Researcher: What surface does this nanobody cover?

Modeller: A patch of helices, strands and loops on a Clostridiaceae lactoylglutathione lyase/methylmalonyl-CoA/ethylmalonyl-CoA epimerase. Every structure and effect on binding here is computed, not measured.

Researcher: The target sequence is: MIHKRLHHIGVIMPSLEEAEAFMKQFGLEVDHKGYVAPYHAHYIFTKMNENESESPLELLIPTEGVLAQYNKGRGGIHHICYEVDDVQAACDEFVSKGYEMLEKEVSQASPTMKINFVRPKYTHGILVEFMEITEPTEDYLK

The starting nanobody is: EVQLVESGGGLVQAGGSLRLSCVASGIRVEDHLMAWYRQPPGNERDWVATIDDDDPKYADSVKGRFTVSRDNAKNTLYLQMNSLEPEDTATYYCWDNDEMIWGQGTLVTVSS

Co-folded model of the target and the binder:
Amino acid sequence: MIHKRLHHIGVIMPSLEEAEAFMKQFGLEVDHKGYVAPYHAHYIFTKMNENESESPLELLIPTEGVLAQYNKGRGGIHHICYEVDDVQAACDEFVSKGYEMLEKEVSQASPTMKINFVRPKYTHGILVEFMEITEPTEDYLK
Amino acid sequence: EVQLVESGGGLVQAGGSLRLSCVASGIRVEDHLMAWYRQPPGNERDWVATIDDDDPKYADSVKGRFTVSRDNAKNTLYLQMNSLEPEDTATYYCWDNDEMIWGQGTLVTVSS
């Protein structure tokens, strides 16, 4: 399987205040933000540079749940995400090699994103996400 | 090999109680952040409770009604559910956050 690119790095921040302070330290700007209900977390995607040679960060700000307790509440780097052409095909290939995916079925994480993760046991302890960007439709609303 | 096996689900009347069990193998439940999730019919899986270092946390919708605990000698995680409501109807899953693995689930149906 060949991925299109490293799409983003997911980073858990303990609070919005800390996320904003981090962004100011490194001159990062908001590209877009939202809320991921299954994770009980707000997210901020940072802007890429003009030629898209830089991957954005996904800053996750959980309010509760397992992410809020990540690294004993200190947060930190959580996952890396590879963009792929077809997330179901990427999952099927990994399963055919004897690896396990986190979810049995591909998840619709937003109107334009389908995702799944590889269990870290099979990726050297690194949580790896596969993501496919799809064209948005009204039928994909969460 | 890590394995989580839930049991104790069933049909219960509103206002009733039920205790779920999750028997673990391949890990020690006291060494990991353990959690309960639930998936209502037609909805996504959602967090219910965690326990880490004997420090339980609860989703607001279950706080005061549900209690998570563990028996380290039996390597078992429990979810005591009291004052059950029809909205608690779901498949309940055990989760090991360190291994990132689900159990197979146990169905709880709360009738009015």

Numbering is sequential along each chain, with no antibody scheme, and the best design so far is the reference. Does L33I/M100P undermine what the starting design does well?

Modeller: Yes, it severely undermines predicted binding. Binder Leu33 originally rests against target Gln69, while binder Met100 covers target Leu102, Pro120 and Leu127 and forms a backbone hydrogen bond with Arg119. The variant has no reliable pose. Proline may distort that backbone, but neither swap is isolated.

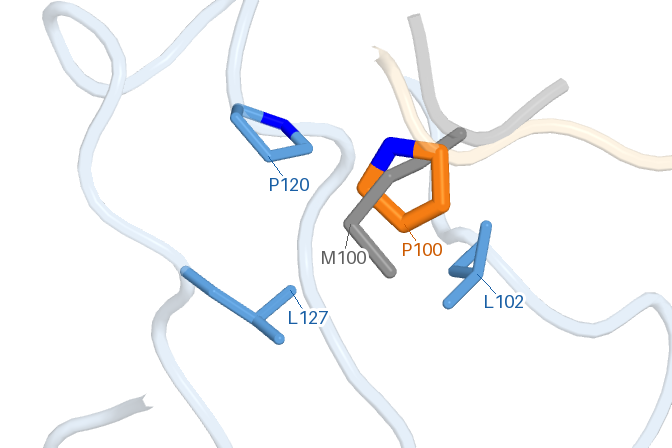
M100P, with the old side chain gray, the new one orange, and target Leu102, Pro120 and Leu127 blue. Only one of the repeated predictions is pictured each time, with dashes for its possible hydrogen bonds; the text follows the consensus of the predictions, so the two can differ.

Researcher: Is D53G/N97D better, worse, or the same as the reference?

Modeller: About the same in predicted binding, so neither swap is kept. Binder position 53 loses its salt bridge to target Lys72, and position 97 now only grazes target Val66. Either those contacts matter little or the swaps offset each other.

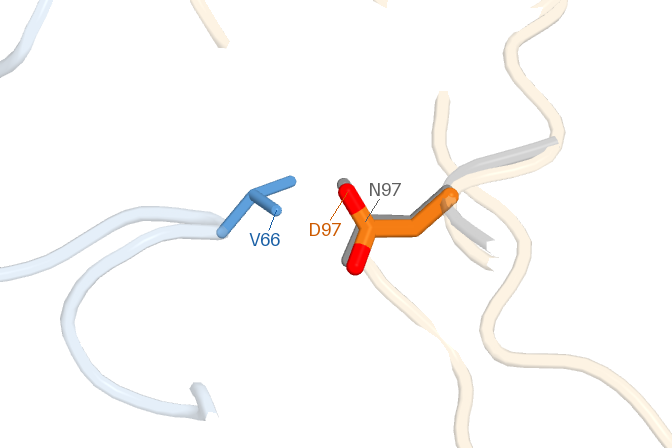
N97D beside target Val66.

Researcher: Is L33M/M100K going to bind worse?

Modeller: No, it is predicted to bind better and becomes the reference. Binder Met33 reaches target Val66 as well as Gln69, and binder Thr50 gains packing against that glutamine. Binder Lys100 keeps methionine's contacts, plausibly through its long hydrocarbon stem. The credit belongs to the pair.

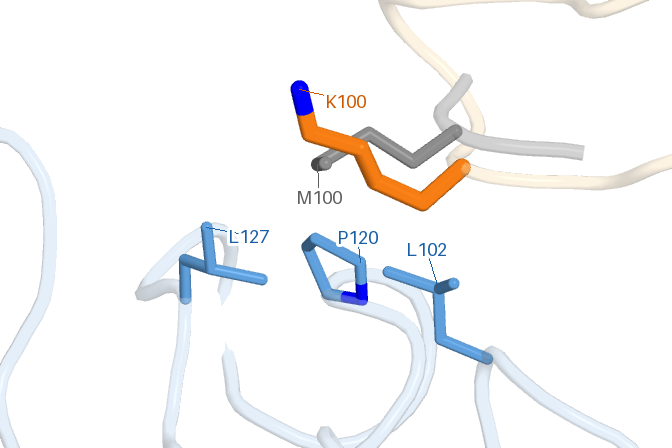
M100K with target Leu102, Pro120 and Leu127.

Researcher: Is N97D alone expected to enhance or reduce affinity?

Modeller: It is expected to enhance it, and joins the reference. Both side chains lie against target Val66, and the binder loses some framework packing elsewhere, so contacts don't explain the gain. D53G may have masked this benefit earlier, though the background also differs.

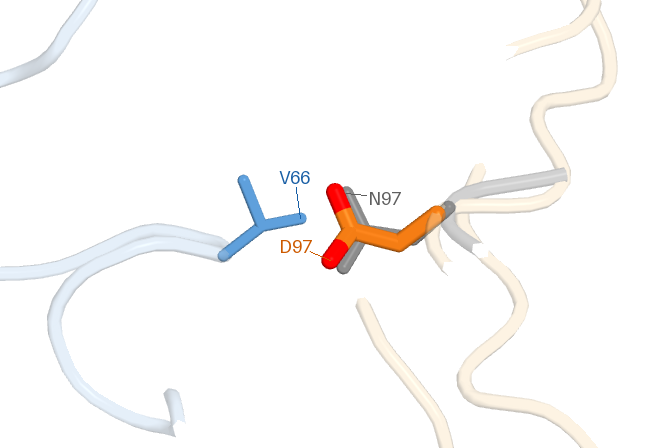
N97D next to target Val66.

Researcher: Does D97W/E99K favour binding or disfavour it?

Modeller: It strongly disfavours predicted binding. In the reference, binder Asp97 meets target Val66, and binder Glu99 holds target Arg119 by a salt bridge and a backbone hydrogen bond. The variant cannot be placed with confidence. Tryptophan may crowd the site, and lysine may repel the arginine.

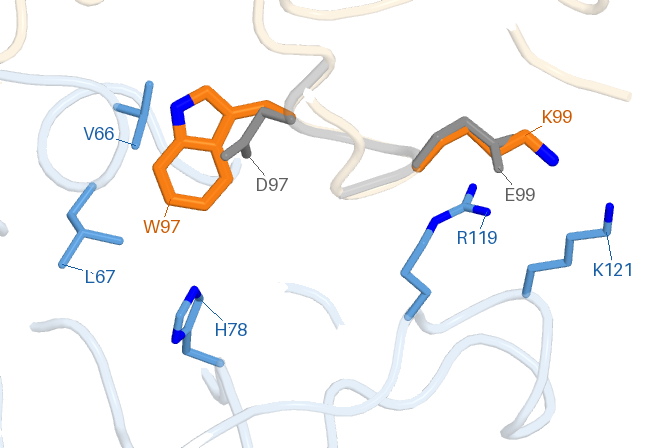
D97W/E99K laid onto the earlier design's pose, with target Val66, Leu67, His78, Arg119 and Lys121.

Researcher: Does K100N undermine what the reference does well?

Modeller: Yes, badly, according to the prediction. Binder Lys100 lies across target Leu102, Pro120 and Leu127, whereas asparagine yields no dependable pose. This single swap suggests that a short polar side chain cannot cover that nonpolar patch.

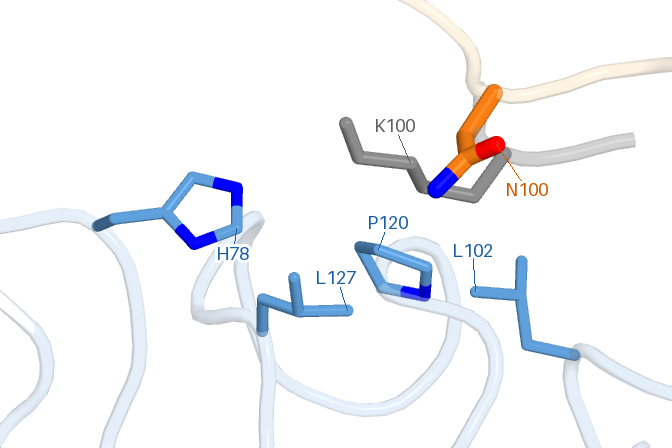
K100N with target His78, Leu102, Pro120 and Leu127.

Researcher: Is E99R/I101N better, worse, or the same for binding?

Modeller: Far worse, as modelled. Binder position 99 loses both its salt bridge and its backbone hydrogen bond to target Arg119, while position 101 trades packing on that arginine for a hydrogen bond. Binder Trp95 and Lys100 also leave target Leu102. Both rounds with a positive residue at 99 fare badly, consistent with repulsion, though neither isolates it.

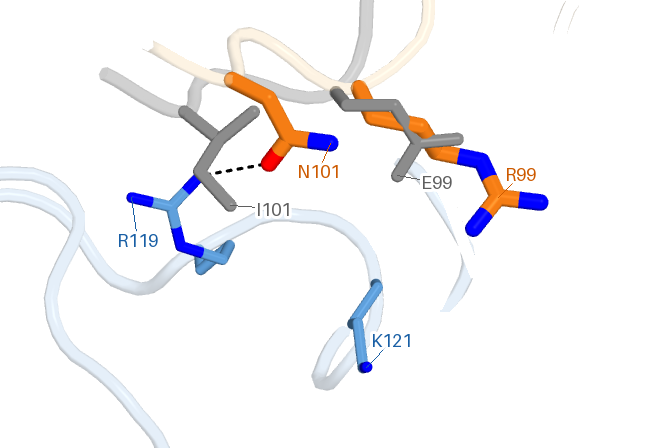
E99R/I101N with target Arg119 and Lys121.

Researcher: Will M33W/K100V bind worse?

Modeller: Yes, far worse by prediction. Binder Trp33 keeps target Gln69 but loses Val66, and binder Val100 keeps target Leu102 and Pro120 but misses Leu127. The salt bridge from binder Asp53 to target Lys72 also goes. Valine may be too short, tryptophan too bulky, or both.

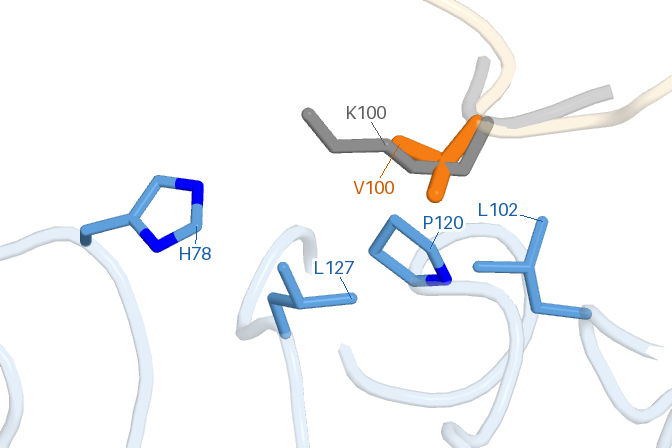
K100V with target His78, Leu102, Pro120 and Leu127.

Researcher: Is D97S expected to be affinity-enhancing or affinity-reducing?

Modeller: Expected to be reducing, so binder Asp97 stays. It sits against target Val66, which serine scarcely reaches. Length may matter, but aspartate also beats the similarly sized asparagine, hinting at a role for charge.

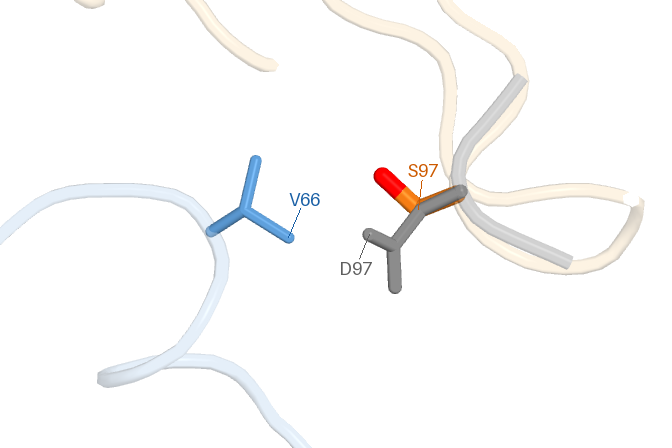
D97S beside target Val66.

Researcher: Does M33L/T50S favour binding or disfavour it?

Modeller: It favours predicted binding, and both swaps enter the reference. The restored binder Leu33 touches target Val66 and Gln69, as methionine does. Binder Ser50 hydrogen-bonds to target Gln69, replacing threonine's packing. Binder Asp55 adds a backbone hydrogen bond to that glutamine, and binder Asp53 settles against target Lys72. The smaller serine may allow a closer fit, though this round cannot separate the swaps.

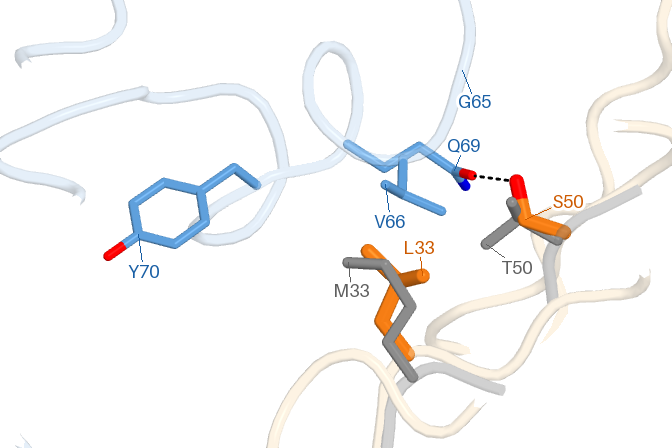
M33L/T50S with target Gly65, Val66, Gln69 and Tyr70.

Researcher: Does Y58L/I101F undermine the reference?

Modeller: No, it keeps pace in predicted binding, and is not carried forward. Binder position 58 gives up a marginal contact with target Glu64. Binder Phe101 leans on target Arg119 as isoleucine does, though binder Lys100 loses its backbone hydrogen bond there. Either hydrophobic side chain seems acceptable at 101.

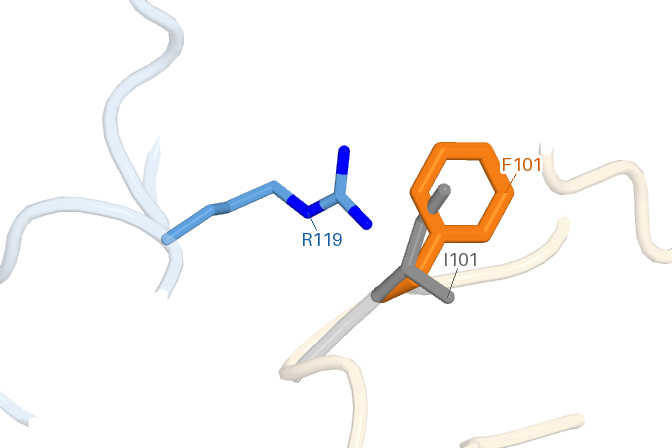
I101F beside target Arg119.

Researcher: Is A35F/Y58N better, worse, or the same as the reference?

Modeller: Predicted to be far worse. Binder Ala35 and Tyr58 only brush target Val66 and Glu64, respectively, yet the variant has no trustworthy pose. Since position 58 tolerates leucine, crowding by phenylalanine is a plausible cause, but asparagine could contribute.

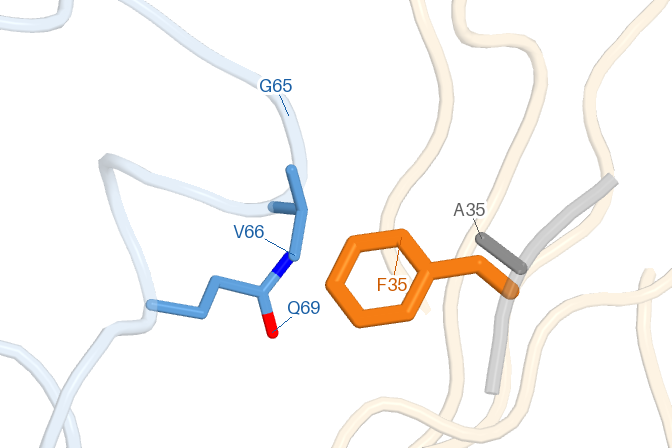
A35F with target Gly65, Val66 and Gln69.

Researcher: Is L33Q/K100V going to bind worse?

Modeller: Yes, the prediction is far worse. Binder Gln33 adds hydrogen bonds to target Gln69 and the Val66 backbone, where leucine only packs. Binder Val100, however, loses target Leu127 and the backbone hydrogen bond to Arg119. Valine misses that leucine in both its rounds, which casts suspicion on it, but stripping water from glutamine could also be costly.

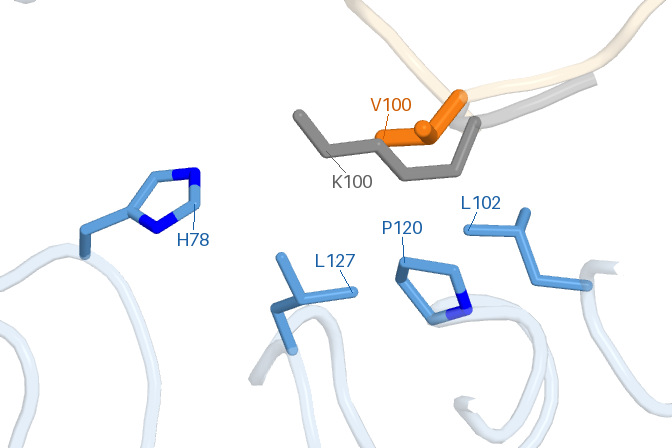
K100V near target His78, Leu102, Pro120 and Leu127.

Researcher: Is D52N/D98Y expected to enhance or reduce affinity?

Modeller: It is expected to reduce it. Binder position 52 loses its salt bridge to target Lys72, and position 98 its faint contact with target Pro120. The packing by binder Asp53 and the hydrogen bond from binder Asp55 disappear too. Removing the charge may loosen CDR2, although D98Y cannot be excluded.

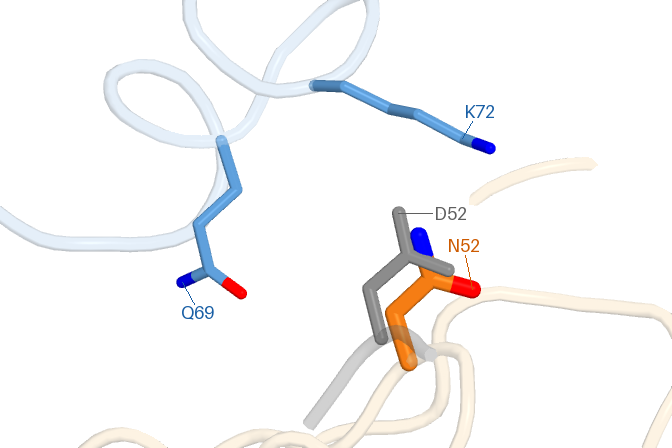
D52N with target Gln69 and Lys72.

Researcher: Does W95M favour binding or disfavour it?

Modeller: It heavily disfavours modelled binding. Binder Trp95 presses on target Leu102, while methionine finds no lasting contact. The pose shifts, and binder Leu33, Asp53 and Asp55 lose contacts with target Gln69 or Lys72. The broad, rigid ring probably helps orient the whole nanobody.

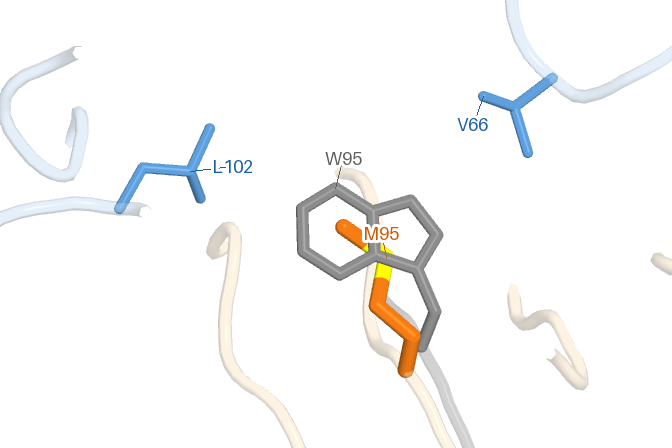
W95M with target Val66 and Leu102.

Researcher: Which design is best overall?

Modeller: The one carrying T50S/N97D/M100K, with position 33 back at leucine. It is predicted to bind far better than the start, with a confidently modelled interface.

Its sequence is: EVQLVESGGGLVQAGGSLRLSCVASGIRVEDHLMAWYRQPPGNERDWVASIDDDDPKYADSVKGRFTVSRDNAKNTLYLQMNSLEPEDTATYYCWDDDEKIWGQGTLVTVSS

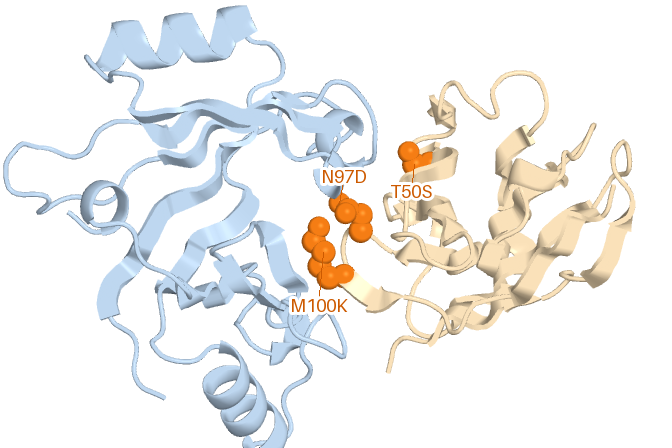
The whole final complex, with the target pale blue, the binder pale orange, and side chains that differ from the start as orange spheres.

Researcher: What does this target want from a binder?

Modeller: In the binder's CDR3, the predictions favour tryptophan at 95 against target Leu102, and a long side chain at 100, lysine or methionine, spanning target Leu102, Pro120 and Leu127. They prefer binder Asp97 beside target Val66, and appear to favour binder Glu99 and a hydrophobic residue at 101 against target Arg119.

Elsewhere, the favoured designs place leucine or methionine at binder position 33 against target Val66 and Gln69. The best also has binder Ser50 hydrogen-bonding to that glutamine and binder Asp52 pairing with target Lys72. Its framework contacts, including binder Arg45 with target Glu103, remain untested.

The clearest things to avoid in the binder are methionine at 95, asparagine at 100 and, less severely, serine at 97. Paired swaps also caution against proline or valine at 100, positive charge at 99, loss of charge at 52, and bulky rings at 33, 35 or 97.